# A helical minibinder on the mixed surface of a phosphatase

A surface that mixes oily and charged groups poses a problem of balance: a binder must cover the former without stranding the latter away from water or a partner. The site studied here, on a protein tyrosine phosphatase from Anaeramoeba flamelloides, was such a surface. All structures and effects on binding were estimated by computation, and none was tested experimentally.

Target sequence: MTNNKKPIPQEEFRLKLFDLKPTTTVNKSRSRIKWGGPPDKILDGLYLGSFETASSLEELEKVNITHTLNMHHEKAEHPNIITKNLPIWDDPEWDLLSILEECFDFIDKAIKSDGNVLVHCHAGISRSAAVVIGYVMKTQKKNYEDAYSFVKEKRRWAFPNEGFVKQLKTLDK

Starting 64-residue binder: NPPVLSEEEQDRIIEAILRETDGLSEEEAEDLIEKRVEELAAQGYRDLAARVLTQFYDRVKEQQ

Co-folded model of the target and the binder:
Amino acid sequence: MTNNKKPIPQEEFRLKLFDLKPTTTVNKSRSRIKWGGPPDKILDGLYLGSFETASSLEELEKVNITHTLNMHHEKAEHPNIITKNLPIWDDPEWDLLSILEECFDFIDKAIKSDGNVLVHCHAGISRSAAVVIGYVMKTQKKNYEDAYSFVKEKRRWAFPNEGFVKQLKTLDK
Amino acid sequence: NPPVLSEEEQDRIIEAILRETDGLSEEEAEDLIEKRVEELAAQGYRDLAARVLTQFYDRVKEQQ
């Protein structure tokens, strides 16, 4: 059954954005926005980015990426780059904690081998950000809020879903 | 608690936000999106805010 509740007309919930008028403006400036540009450096040897960045050998070579940890369901593999695929869903109910140790082991091995690891998903917003925040919590001895702030400062787009946030917070000391 | 939004209402909000970036420079569009994401999250719509970010990424990717 569908939800039959109607908003009250005079108290209708109004985000300022609901009142925006359609526009016919040609969006030429948007063609220069490249989220598939260089990945963001989080720690020495640790990078966070998008699937498009991971798919560009040119971008990976610019920062000497040697390893990729892929949380997305599509693969972006390259010769001479060691890739681990651990696809997960960007779903608040997905069990993030169950895969963190495996992710951290891969990141640790890459960094210990004097390599550079890119952790990525589709947009580098939720899944890969959650893994990287967890790694920062562990290795930098930070609670969730401090680790999130640290990562967010380096990648403004980091924004784990609510379920991942709740799961990571259970690791706080 | 904020009102529950249908998927159709969420789609319209996302589209409206993305249209706000029409004609903006790269830097301006990114700043606007971040502002809207923060506003939605502050109103209790964290998952909708995440959808805005993902669809902004997809839209920019399609243009490249």

Each round edited the parent, meaning the best design so far. Edited residues always belong to the binder.

## The start of helix 2

Round 1 made E26V, replacing a glutamate that only grazed the target's R32, I33 and K34. The predicted effect on binding, judged against the parent, was neutral, and the edit was dropped. The pose shifted and valine found no lasting contact, suggesting that this position contributed little at that stage.

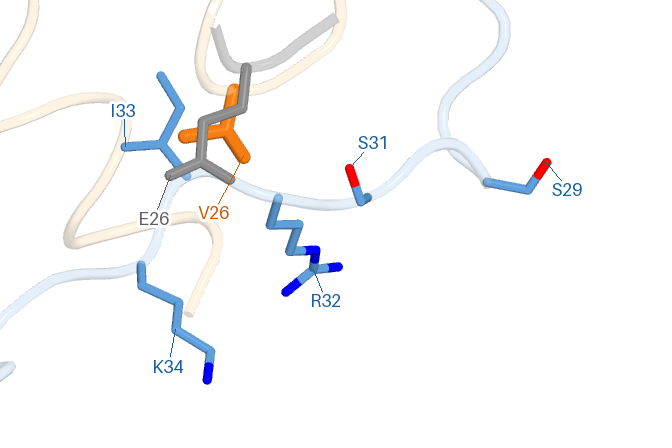
E26V near the target's R32, I33 and K34, with the old side chain in gray, the new one in orange and target residues in blue. The close-ups each come from a single predicted structure, whose polar contacts are dashed; the description keeps to bonds found in a majority of the models.

Round 2 made E30F. The glutamate had formed a salt bridge with the target's R156 and rested against its W157. The mutant looked like a large step backward in predicted binding and was discarded. No reliable pose emerged, perhaps because a bulky, neutral ring could neither fit there nor pair with arginine.

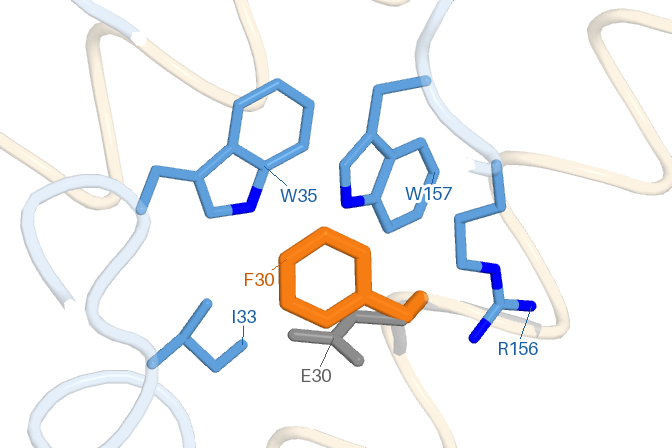
E30F, laid onto the parent's pose, near the target's I33, W35, R156 and W157.

## The middle of helix 3

Round 3 combined L53A+R59F. L53 had nestled against the target's I125, W157 and F159, while R59 had no regular partner. The pair was predicted to give a far looser binder and was rejected. The complex could not be modeled with confidence. Removing leucine from a hydrophobic cluster was a plausible cause, although R59F may have contributed.

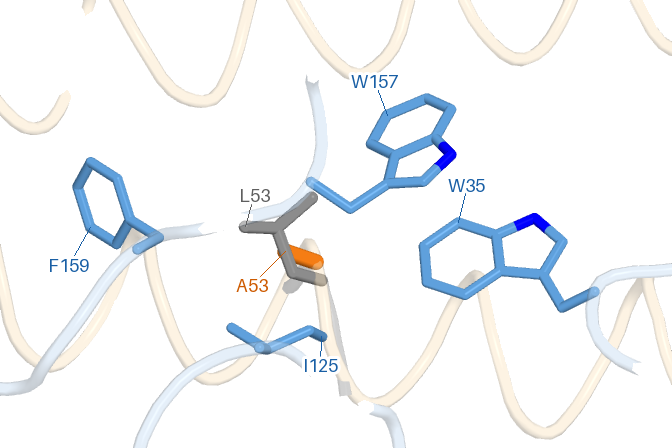
L53A, laid onto the parent's pose, with the target's I125, W157 and F159.

## Helix 2 and the target's first helix

Round 4 made R36M, at an arginine with no persistent target contact. The predicted effect on binding was an improvement, and the mutant became the parent. Methionine lay against the target's L17 and F18, and in the shifted pose the binder's A16 and E20 also reached F18. Covering this oily patch with a flexible, nonpolar side chain apparently outweighed the losses, which included the salt bridge from the binder's D31 to the target's R156.

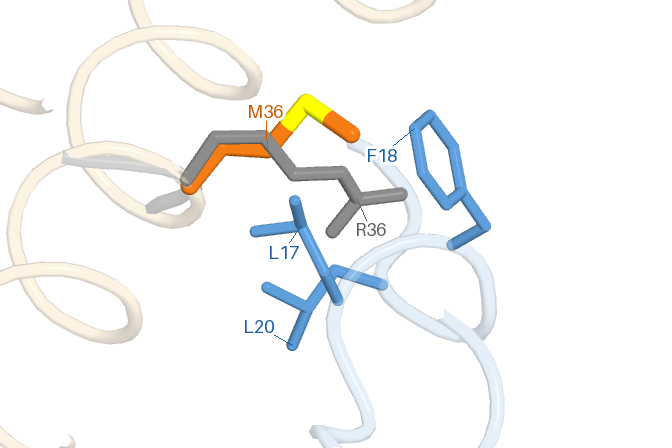
R36M with the target's L17, F18 and L20, the old binder laid onto the new pose.

Round 5 combined R12Y+E39Y. R12 had no settled partner, and E39 had lain along the target's K16, L17 and L20. In the models the mutant looked like a step backward, so the parent stayed. Y12 reached the target's Q10, but Y39 kept only K16, and the binder's A16, I17 and E20 lost the target's F18. Either tyrosine may have disturbed the fit over that patch.

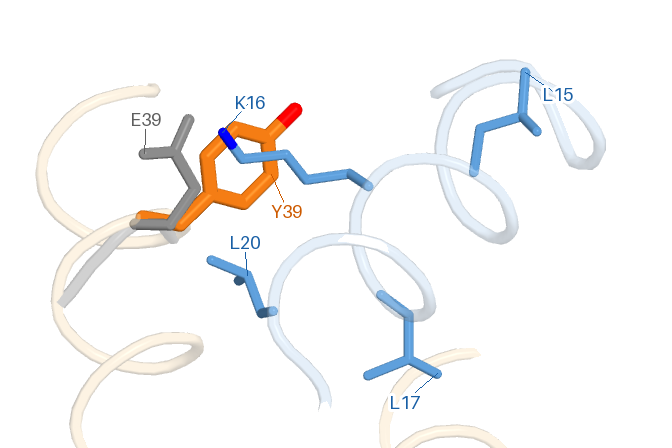
E39Y beside the target's K16, L17 and L20.

## Helix 3 at the rim of the active site

Round 6 made A50R, where alanine had touched only the target's F159. The edit was predicted to make a tighter binder and was carried forward. Arginine retained F159, extended to the target's S126 and N161, and formed a salt bridge with its D90. The gain probably came from reaching polar groups inaccessible to alanine.

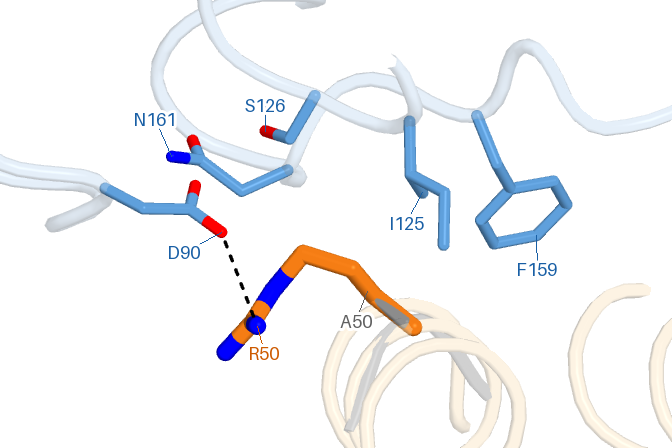
A50R among the target's D90, S126, F159 and N161.

Round 7 combined D47L+L53I. D47 had hydrogen-bonded to the backbone of the target's E162, despite their like charges, and L53 had sat against the target's I125, W157 and F159. The computed effect on binding was a large reduction, and neither edit was kept. No dependable pose was found. Leucine could not supply the side-chain hydrogen bond, and isoleucine, branched near the backbone, may have fitted poorly; the two effects could not be separated.

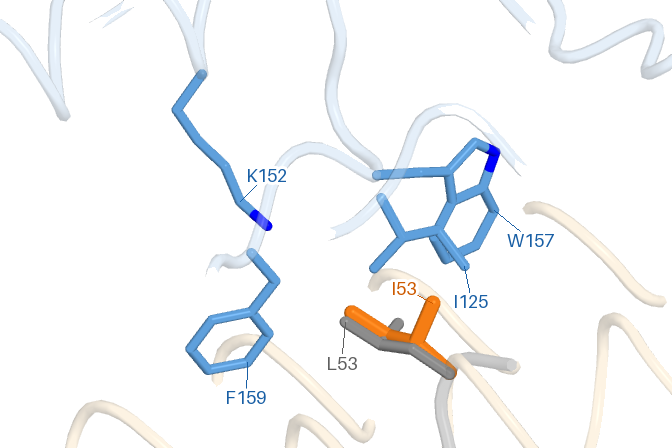
L53I with the target's I125, W157 and F159.

Round 8 combined R12K+L53M, changing the unengaged arginine and the same clustered leucine. The mutant looked like a step backward in modeled binding and was set aside. K12 met the target's P7, and methionine preserved all of leucine's partners, while the binder's D31 lost some contact with the target's T23. These contacts did not clearly explain the decline.

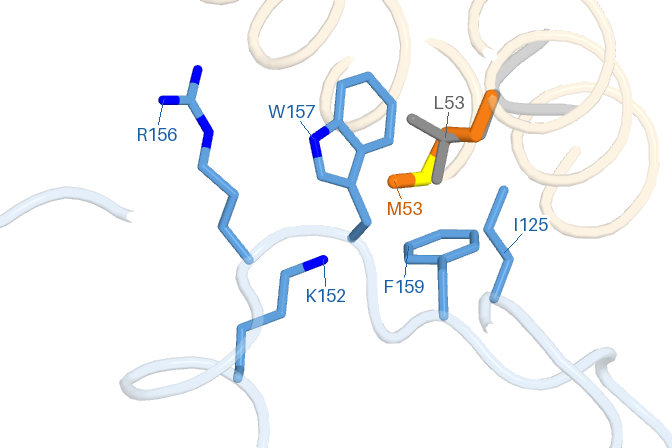
L53M with the target's I125, W157 and F159.

## The binder's loops

Round 9 combined L5F+Y45V. L5 had lacked a stable contact, whereas Y45 had leaned on the target's F13. The pair was expected to make a much looser binder and was dropped. F5 reached the target's P9 and F13, but V45 disengaged, and the binder's E30 lost the target's W157. The new ring may have been a poor substitute for the tyrosine, though neither edit was tried alone.

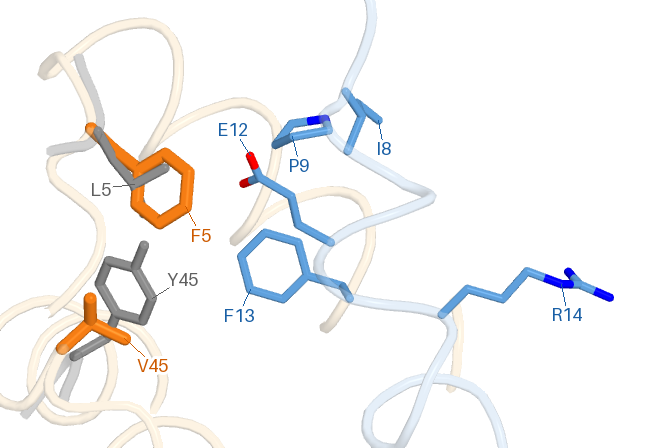
L5F+Y45V near the target's P9 and F13.

## The anchors along helices 2 and 3

Round 10 combined E30N+R46K. By then E30 had salt bridges to the target's R32 and R156, touched its I33 and W157, and hydrogen-bonded to the I33 backbone. R46 had contacted the target's F159, E162 and V165 and hydrogen-bonded to its P160 backbone. The predicted effect on binding was a reduction, and the parent stood. N30 kept only contact with I33, and K46 only F159. Losing either the negative charge or arginine's broad hydrogen-bonding group could have accounted for this.

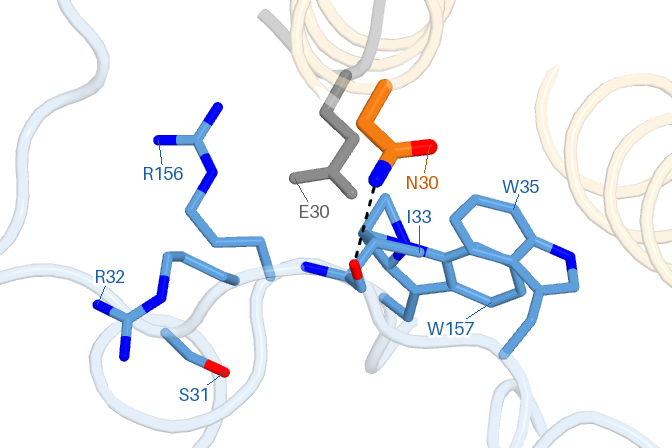
E30N near the target's R32, I33, R156 and W157.

Round 11 combined K35I+Y57L. K35 had hydrogen-bonded to the target's T23 and K21 backbone. Y57 had touched the target's I33, W35, S50, H122 and A123, with a hydrogen bond to the W35 backbone. The mutant looked like a major step backward in the predictions and was rejected. I35 touched the target's L20, and L57 retained only W35 and A123. Both replacements gave up hydrogen bonds, which nonpolar contact apparently could not repay.

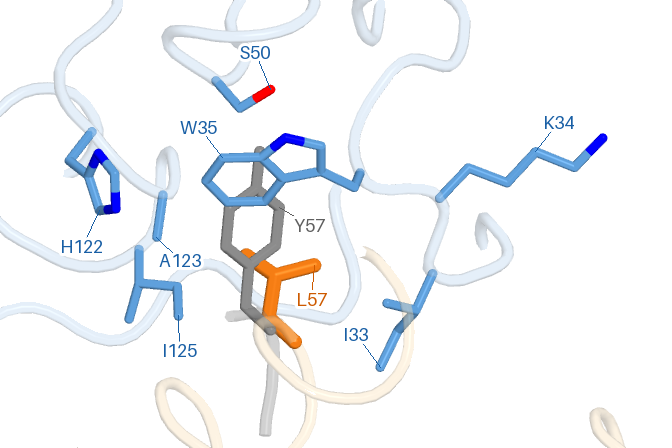
Y57L among the target's I33, W35, S50, H122 and A123.

Round 12 made A41L, at an alanine that just brushed the target's F159. The edit was predicted to give a far looser binder and was not retained. Leucine did press against F159, but the binder's E30 lost contacts with the target's R32 and W157 and its salt bridge to R156. The extra bulk probably nudged helix 2 out of position.

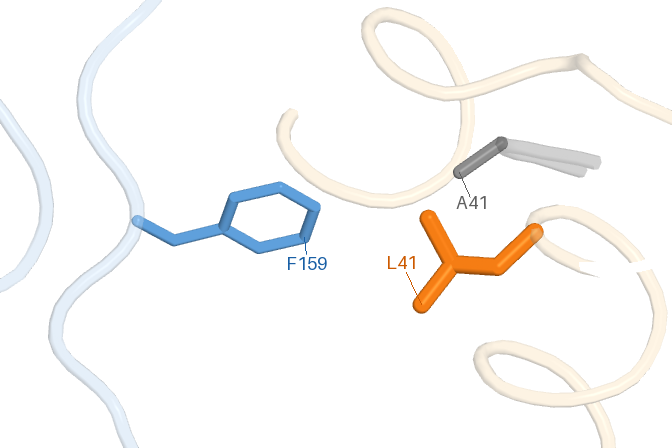
A41L beside the target's F159.

Round 13 made D47S, replacing the aspartate bonded to the backbone of the target's E162. The estimated effect on binding was a reduction, so the parent remained. Serine held no lasting contact, and the binder's R46 lost the target's V165. Relieving charge repulsion was apparently not enough when the hydrogen bond went too.

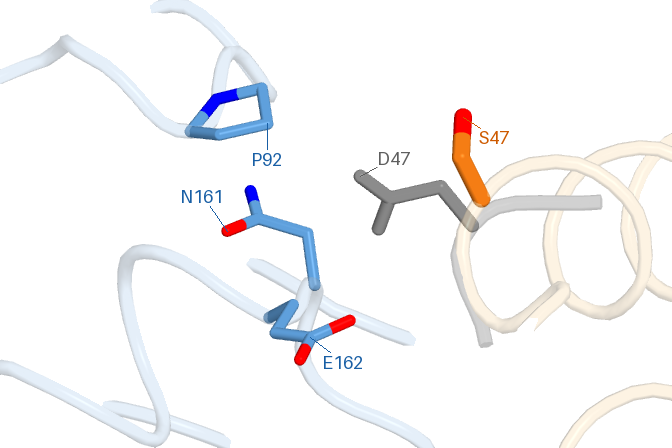
D47S near the target's P92, N161 and E162.

Round 14 combined E30D+D47N. E30 had bridged the target's R32 and R156, while D47 still bonded to its like-charged E162. The mutant looked like an improvement in predicted binding and became the parent. D30 gave up R156 but kept the R32 salt bridge, the I33 backbone bond and contact with W157. N47 preserved the E162 backbone bond without a negative charge. That offered a plausible explanation, although the credit belonged to the pair.

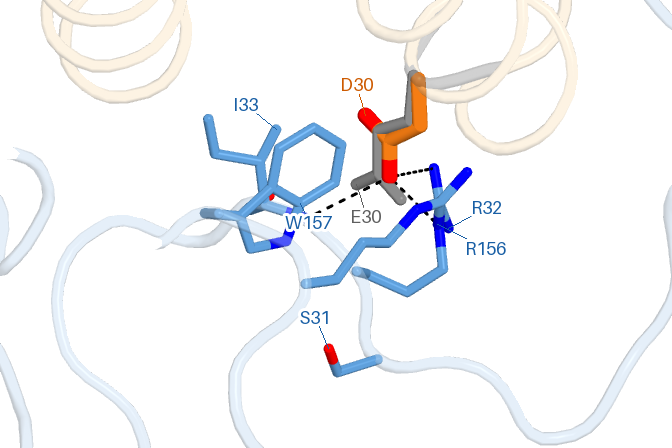
E30D near the target's R32, I33, R156 and W157.

Round 15 combined R50T+T54Q. R50 had paired with the target's D90 and touched its I125, S126 and F159, while T54 only skimmed its H122 and I125. The pair was predicted to make a tighter binder and was adopted. T50 hydrogen-bonded to the F159 backbone and touched the target's N161, while Q54 bonded to D90 and rested on I125. The binder's R46 also gained a hydrogen bond to the target's Y148. Two neutral polar residues seemed to divide arginine's work to advantage.

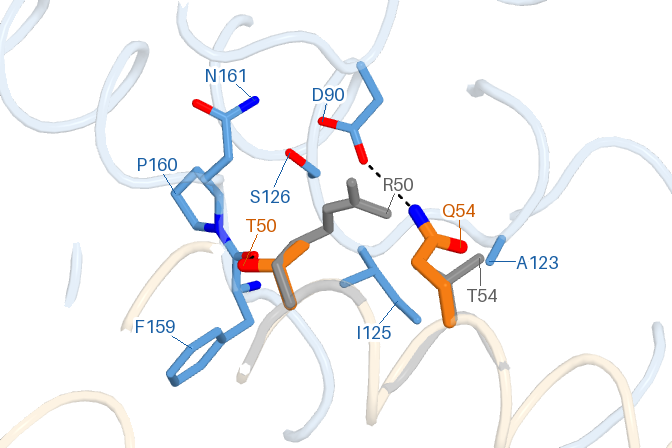
R50T+T54Q among the target's D90, I125, F159 and N161.

## Helix 1 over the hydrophobic patch

Round 16 combined A16S+I17V. Both old residues had touched the target's F18, and I17 also its L17. The predicted effect on binding was neutral, and the parent was kept. S16 and V17 both still met F18, so the lost L17 contact was probably dispensable.

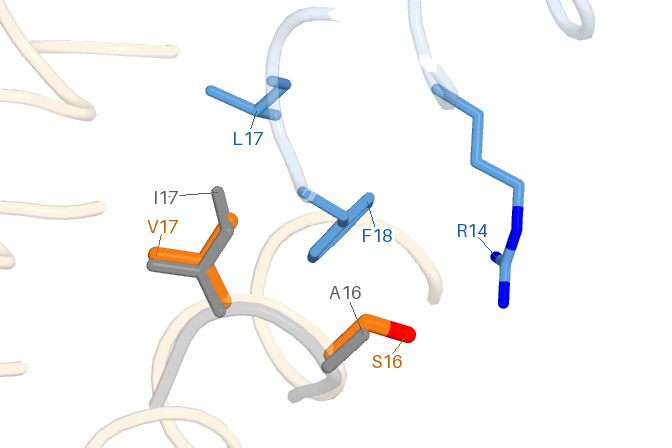
A16S+I17V near the target's L17 and F18.

## The interface as a whole

The best design came from round 15 and carried E30D+R36M+D47N+A50T+T54Q relative to the start. It had a confidently modeled interface and was predicted to bind far better than the starting binder.

Final sequence: NPPVLSEEEQDRIIEAILRETDGLSEEEADDLIEKMVEELAAQGYRNLATRVLQQFYDRVKEQQ

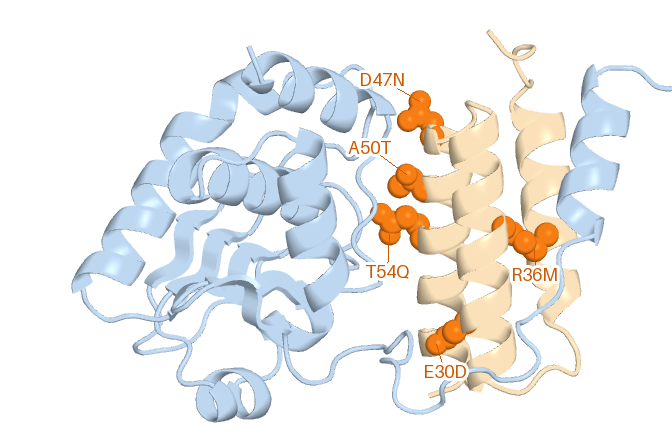
The whole final complex, with the target in pale blue, the binder in pale orange and side chains that differ from the start as orange spheres.

The predictions favored nonpolar cover in two places: methionine at binder position 36 over the target's L17 and F18, and leucine at 53 against its I125, W157 and F159. Every replacement of L53 fared worse, though always alongside another edit. Position 41 did best kept small.

Around these patches, the models favored an acid at binder position 30 facing the target's R32, a neutral amide at 47 for its E162 backbone, and threonine at 50 with glutamine at 54 for its F159 backbone and D90. Paired edits also argued, less conclusively, for retaining the binder's K35, E39, Y45, R46 and Y57. The changes to avoid were bulk at 41, an aromatic ring at 30, and side chains that surrendered a hydrogen bond without supplying another.